# Tuning a nanobody against SYK, one substitution at a time

SYK is a tyrosine kinase that relays signals from immune receptors. The target here is a fragment of it, and the site is mostly helical, with strands and loops at its edges.

Target sequence: MADTANHLPFFFGNITREEAEDYLVQGGMSDGLYLLRQSRNYLGGFALSVAHDRKAHHYTIERELNGSYAISGGRAHSSPAELCAYHSQELDGLVCLLTKPVHRPPGVQPKSGPFEDLKENLIREYVKQTWNLQVGRASQGLA

Starting nanobody: DVQLQASGGGSVQAGGSLRLSCVASQNILRLGTMGWYRQVPGSQRERVALIGNDGALIAGSVEGRFTISRDNAKNSIYLQMNNLKPEDSAVYYCRALYLGEYWGQGTQVTVSS

Backbone model:
């Protein structure tokens, strides 16, 4: 999850909506100025924060069961980076096109969140067990 | 290390105006942000306005009535509050974000109907 975005200079990690707005204002609040952050509400998800018309707009990016990423009601993308690249050319429900990313200040790493320290294998097992519960009975014919 | 001195609060009738000022002990806006928050007893502080070197943001609840501005020579920001309503009554705090978060002591605004 976080390792799919940690290399992006515009990914800020587990910052709040207000912290994201601070960064947008520091970046000048031009239309389409954006940043990516970790979702605080959805495990494995992100949020996209966008400046437009002197307002901040926030979009939740959910991780889909198949491992793709989508803003609610939007199309799926293989990564948050591809989602951002797509929306630099296609409005598709956003208030404006993405034009310019906000970069983290020099030397600042993405902010860690409560789930960043979980071992990746535990996260994968949780997702796998959730999937098995939704599609039927895991090992029912084997028990 | 950053000190903030807020002033300009007071009592005013609904429909009136007030101008809040906040003086910082050093230049914040070149690399950081400053803003105004307000708090009613029993509630959390809410952000009202935010300003940086090149950008600003006003909360939707006060858009069209409040304006944030700055005077860099005086290390100051201002909140012009017009058409005040009783629900604007609160303690208003100046905040700076520059290598850390700093708060002023607050100034009371009371709007009577």
């Amino acid at each position: 999850m976080a390792d799919t975005a940690n290399h992006l200079p515009f990914f800020f990690g587990n910052i709040t909506r207000e912290e994201a707005e601070d960064y947008l204002v520091q970046g000048g609040m031009s239309d389409g100025l954006y940043l990516l952050r970790q979702s605080r509400n959805y495990l494995g998800g992100f949020a996209l924060s966008v400046a437009h018309d002197r307002k901040a707009h926030h979009y939740t990016i959910e991780r889909e069961l198949n491992g793709s990423y989508a803003i609610s009601g939007g199309r799926a993308h293989s990564s948050p980076a591809e989602l951002c690249a797509y929306h630099s050319q296609e409005l598709d429900g956003l208030v404006c096109l993405l034009t310019k990313p906000v970069h983290r200040p020099p030397g600042v790493q993405p902010k860690s969140g409560p789930f960043e320290d979980l071992k990746e294998n535990l996260i994968r097992e949780y997702v796998k067990q959730t999937w098995n519960l939704q599609v039927g009975r895991a090992s029912q014919g084997l028990a | 290390d950053v000190q903030l001195q807020a002033s300009g609060g007071g009592s005013v009738q609904a429909g009136g105006s007030l101008r809040l000022s906040c003086v910082a002990s050093q230049n914040i806006l070149r690399l950081g942000t400053m803003g105004w928050y307000r708090q009613v007893p029993g509630s959390q502080r809410e952000r009202v306005a935010l300003i940086g070197n090149d950008g600003a943001l006003i909360a939707g609840s006060v858009e069209g009535r409040f304006t944030i501005s700055r005077d860099n020579a005086k290390n100051s920001i201002y909140l012009q509050m017009n058409n005040l309503k009783p629900e604007d009554s609160a303690v208003y705090y100046c905040r700076a974000l520059y290598l850390g978060e700093y708060w002023g002591q607050g100034t009371q605004v009371t709007v009577s109907s």

Residues are numbered sequentially along each chain, not by an antibody scheme. Every structure and binding effect below comes from computation, not experiment.

At the outset, the binder gathers around the target's Asp22. Binder Arg47 and Arg95 form salt bridges to it, Thr33 hydrogen-bonds to it, and Leu50 and Leu97 pack against it. Each step makes a substitution in the template, the best design so far, and is compared with that template.

## Step 1: I51N

I51N, in CDR2, leaves the binder's predicted hold on the target far looser. Ile51 only grazes target Val25, yet with asparagine no reliable bound structure emerges. The contacts don't explain this; perhaps the hydrophobic isoleucine supports the nanobody's own fold.

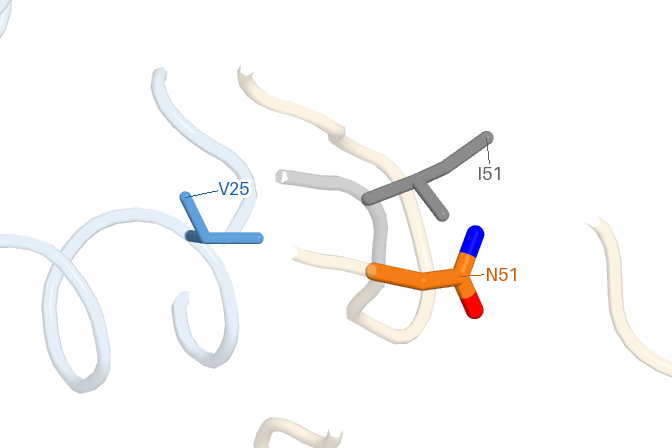
I51N beside target Val25, with the old side chain gray, the new one orange and target residues blue. Only one of the repeated predictions is pictured each time, with dashes for its possible hydrogen bonds; the discussion ignores those that don't recur across predictions.

## Step 2: L50Y

Once L50Y is in CDR2, affinity is expected to be far lower. Leu50 rests against target Asp22 and Val25, whereas the tyrosine variant has no convincing placement. A ring tipped with a hydroxyl may be hard to accommodate here.

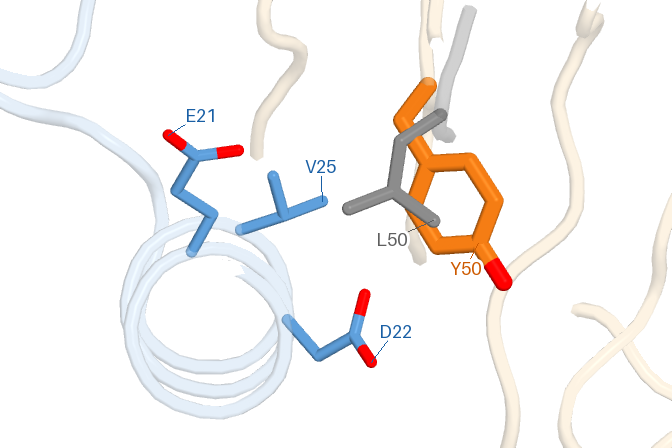
L50Y with target Glu21, Asp22 and Val25.

## Step 3: L57F

For L57F, also in CDR2, the computed call is far worse. Leu57 nestles against target Glu21, Val25 and Met29, a partly greasy patch. Phenylalanine is hydrophobic too, but yields no dependable complex, suggesting that shape matters as well.

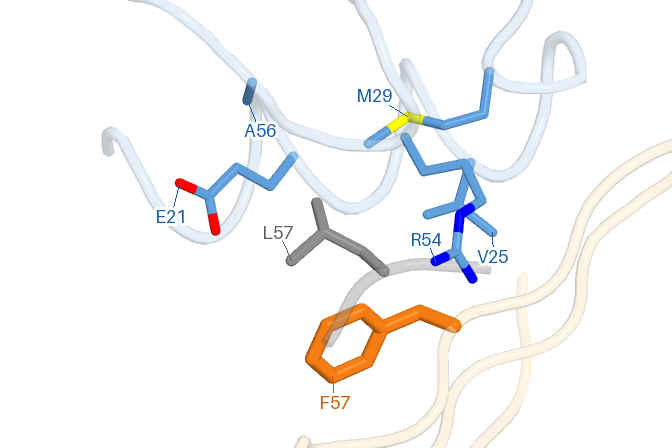
L57F with target Glu21, Val25, Met29, Arg54 and Ala56.

## Step 4: G32Q

G32Q, in CDR1, makes for a much worse binder in the prediction. Gly32 just brushes target Gln26, and with glutamine the binding mode becomes uncertain. The loop may need glycine's small size or backbone freedom.

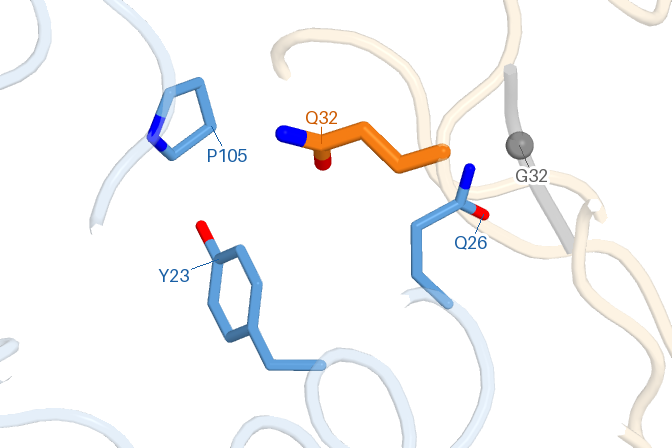
G32Q with target Tyr23, Gln26 and Pro105.

## Step 5: L97F

The L97F variant, altered in CDR3, is predicted to bind better. Leu97 packs against target Asp22; phenylalanine keeps that contact and reaches Tyr23, while binder Thr33 adds packing on Asp22. The broader ring probably covers more of this helix, with an aromatic neighbor to lean on. L97F enters the template.

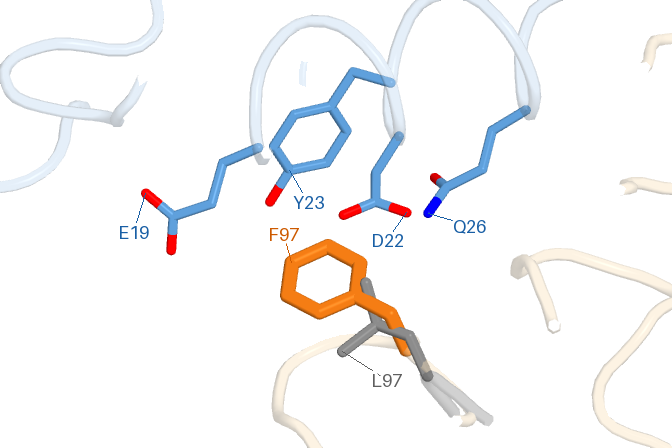
L97F with target Glu19, Asp22, Tyr23 and Gln26.

## Step 6: L50F

The likely effect of L50F is that binding gets neither stronger nor weaker. Phenylalanine keeps this CDR2 position's contacts with target Asp22 and Val25 and adds Glu21, while binder Phe97 gains a backbone hydrogen bond to target Gln26. The extra contacts bring no clear benefit, so Leu50 stays.

A ring can evidently fit here. That points to the hydroxyl as tyrosine's problem, although tyrosine was tried on an earlier template.

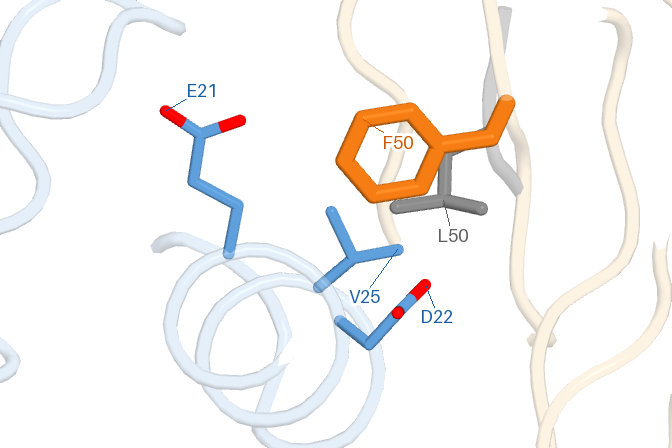
L50F with target Glu21, Asp22 and Val25.

## Step 7: G52N

G52N, in CDR2, leaves the modelled grip much looser. Gly52 lies lightly against target Val25, and the asparagine variant cannot be placed with confidence. There may be no room for a side chain so close to the helix.

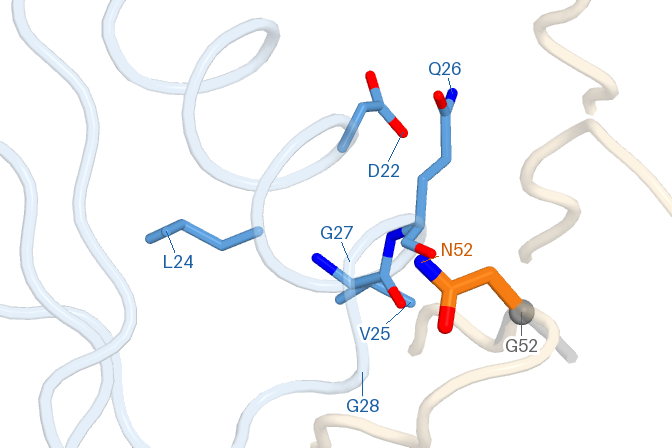
G52N laid onto the earlier design's pose, with target Asp22, Leu24, Val25, Gln26, Gly27 and Gly28.

## Step 8: F97E

With F97E in CDR3, predicted affinity is far lower. The ring's packing on target Asp22 and Tyr23 disappears, and glutamate finds no lasting partner. Binder Thr33 also loses its hold on Asp22 and Val25. New contacts at the edge, including a salt bridge from binder Glu63 to target Lys55, do not compensate. Removing the ring probably costs packing, and a negative charge is a poor match for this acidic helix.

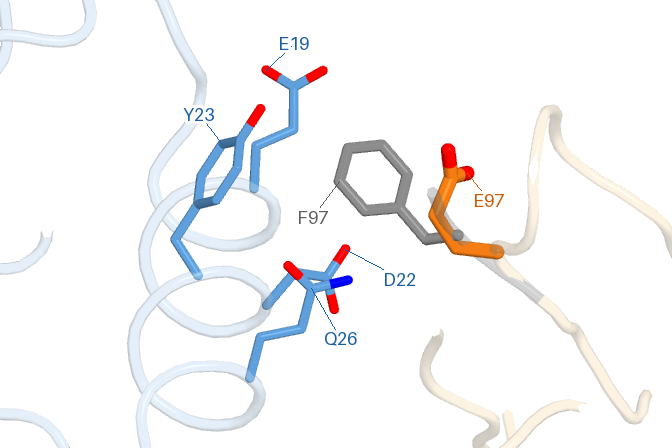
F97E with target Glu19, Asp22, Tyr23 and Gln26.

## Step 9: L57H

For L57H, the prediction is again far worse. In the current template, this CDR2 leucine touches target Glu21, Val25, Met29 and Lys55; histidine gives no trustworthy complex. Both a polar and a nonpolar ring have now fared badly, so the patch seems to prefer leucine's branched, aliphatic shape.

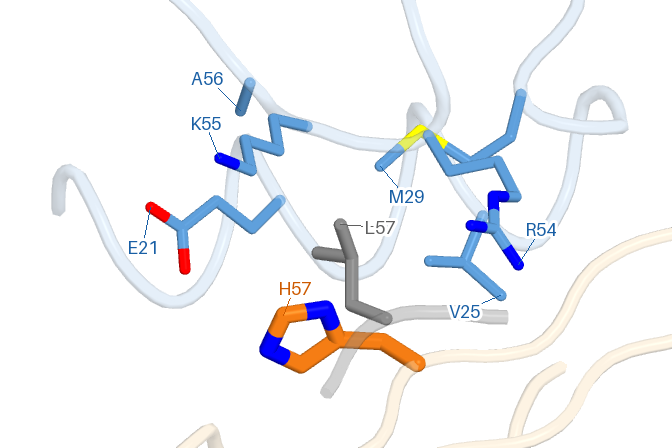
L57H with target Glu21, Val25, Met29, Arg54, Lys55 and Ala56.

## Step 10: G32D

G32D makes for a far poorer binder, as modelled. Aspartate packs against target Gln26, which the CDR1 glycine hardly reaches, but binder Phe97 loses Asp22 and Tyr23, and Leu57 loses Lys55. Binder Glu63 pairs with target Lys55 while also nearing the like-charged Asp53. Together with G32Q, this suggests that a side chain here disturbs how the binder sits.

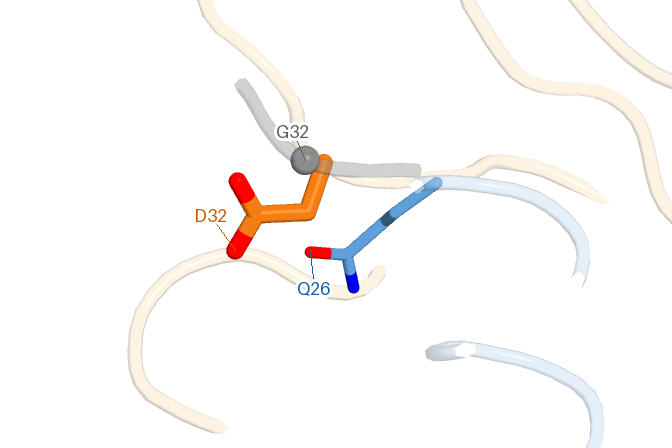
G32D with target Gln26.

## Step 11: G52Q

The G52Q variant is computed to bind far worse. Where the CDR2 glycine skims target Val25, glutamine leaves the complex unresolved. Being longer and more flexible than asparagine apparently offers no escape from the crowding.

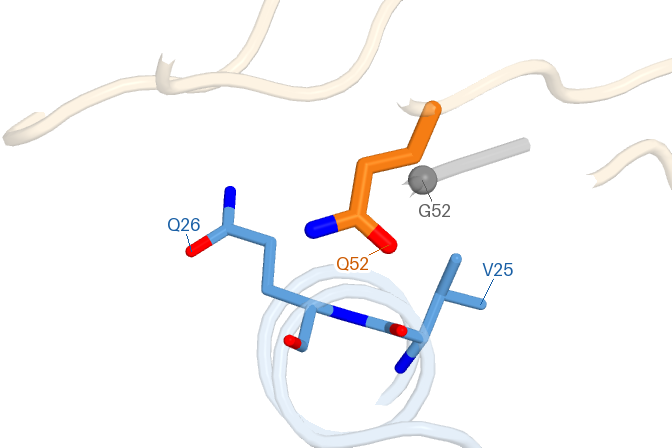
G52Q with target Val25 and Gln26.

## Step 12: F97V

The expected effect of F97V is much weaker binding. Valine makes no stable target contact from this CDR3 position, so the packing on Asp22 and Tyr23 goes, along with binder Thr33's contacts to Asp22 and Val25. Binder Ile58 gains a backbone hydrogen bond with target Arg54, and Glu63 sits near target Asp53 and Lys55, hinting at a shifted pose.

Since uncharged valine loses the same central contacts as glutamate, charge alone cannot be the explanation. Position 97 seems to need a large hydrophobic group.

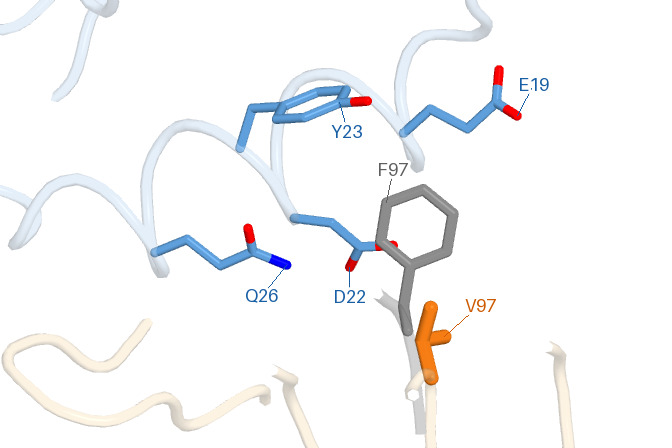
F97V with target Glu19, Asp22, Tyr23 and Gln26.

## Step 13: G52L

G52L leaves the predicted hold far looser. Leucine might seem a natural partner for target Val25, which this CDR2 glycine only just meets, but no credible bound arrangement appears. Polar and hydrophobic replacements share this fate, implicating space or backbone geometry rather than polarity.

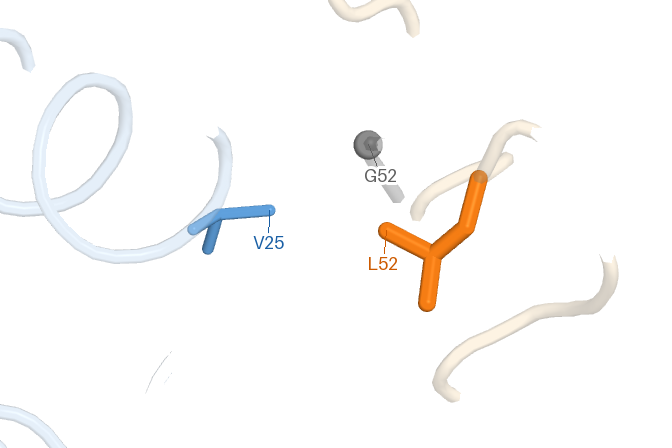
G52L with target Val25.

## Step 14: L50N

Once L50N is in the sequence, computed affinity is lower. Asparagine retains contact with target Val25 and trades leucine's packing on Asp22 for a hydrogen bond. Target Lys55 gains a salt bridge with binder Glu63 but loses contact with Leu57. The new hydrogen bond probably does not repay the cost of burying a polar group, as both nonpolar options at this CDR2 position do better.

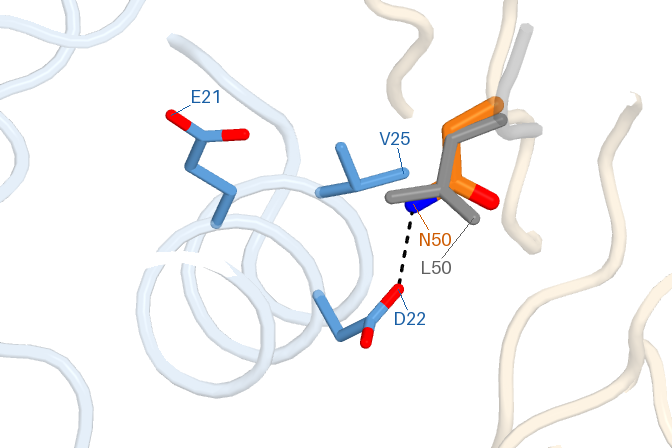
L50N with target Glu21, Asp22 and Val25.

## Step 15: G100V

For G100V, in CDR3, the modelled call is better. Gly100 has no consistent target contact, whereas valine packs against Ile123 and Arg124 on another target helix. The gains spread: binder Ile28 and Leu31 now meet target Trp131, and binder Tyr98 meets Pro105. Valine offers a hydrophobic surface to the isoleucine and the arginine's carbon chain, and it may also stiffen the loop. G100V joins L97F in the template.

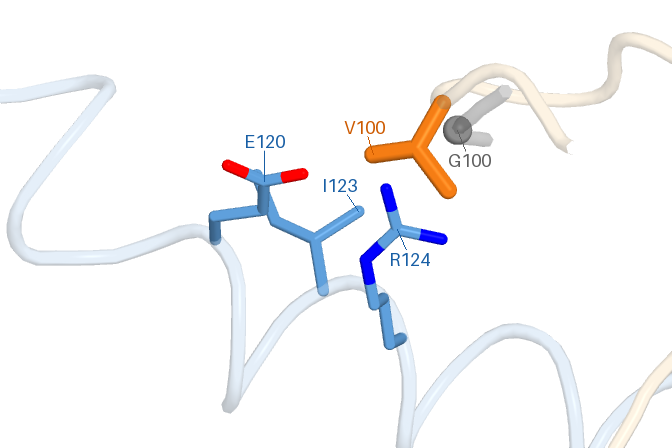
G100V with target Glu120, Ile123 and Arg124, the old binder laid onto the new pose.

## Step 16: T33L

T33L, in CDR1, makes for a much worse predicted binder. Leucine still packs against target Asp22, Val25 and Gln26, but cannot supply threonine's hydrogen bond to Asp22. Other contacts go too: binder Leu31 with target Trp131, Leu57 with Lys55, and Phe97 with Glu19. The missing hydroxyl and the added bulk could both contribute, and Thr33 stays.

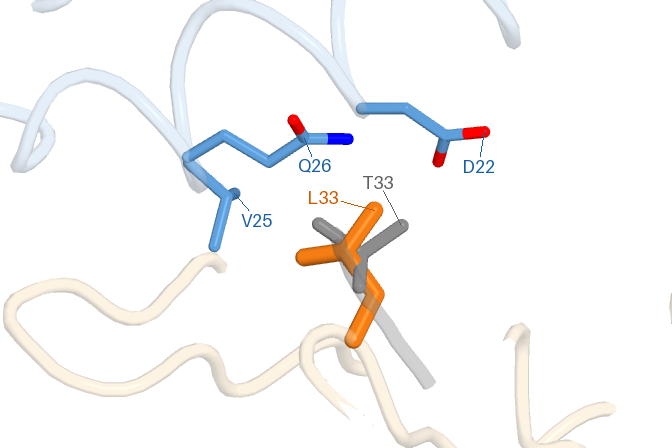
T33L with target Asp22, Val25 and Gln26.

## The final design

The best design is L97F/G100V. It is predicted to bind far better than the starting nanobody, with a confidently modelled interface.

Final sequence: DVQLQASGGGSVQAGGSLRLSCVASQNILRLGTMGWYRQVPGSQRERVALIGNDGALIAGSVEGRFTISRDNAKNSIYLQMNNLKPEDSAVYYCRAFYLVEYWGQGTQVTVSS

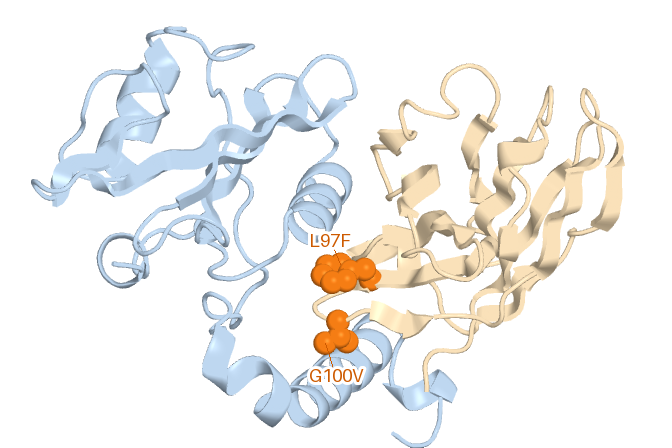
The final complex, with the target pale blue, the binder pale orange and the side chains that differ from the start as orange spheres.

## What this target wants

The predictions favor a binder anchored on the acidic helix around target Asp22. Binder Thr33 supplies a small hydrogen-bonding side chain, and Phe97 lays a large hydrophobic ring across target Glu19, Asp22 and Tyr23. Binder Arg47 and Arg95 provide matching positive charge, although neither was varied.

Around target Val25, the models prefer nonpolar side chains of suitable shape: leucine or phenylalanine at binder position 50, and leucine at 57. A second, largely hydrophobic surface rewards valine at 100, which packs on target Ile123 and Arg124. Nearby, binder Tyr98 and Leu99 cover target Val127, and CDR1 rests against Trp131.

The predictions argue against replacing binder Gly32, Ile51 or Gly52, however slight their target contacts look. They also disfavor tyrosine or asparagine at 50, rings at 57, leucine at 33, and a small or acidic side chain at 97.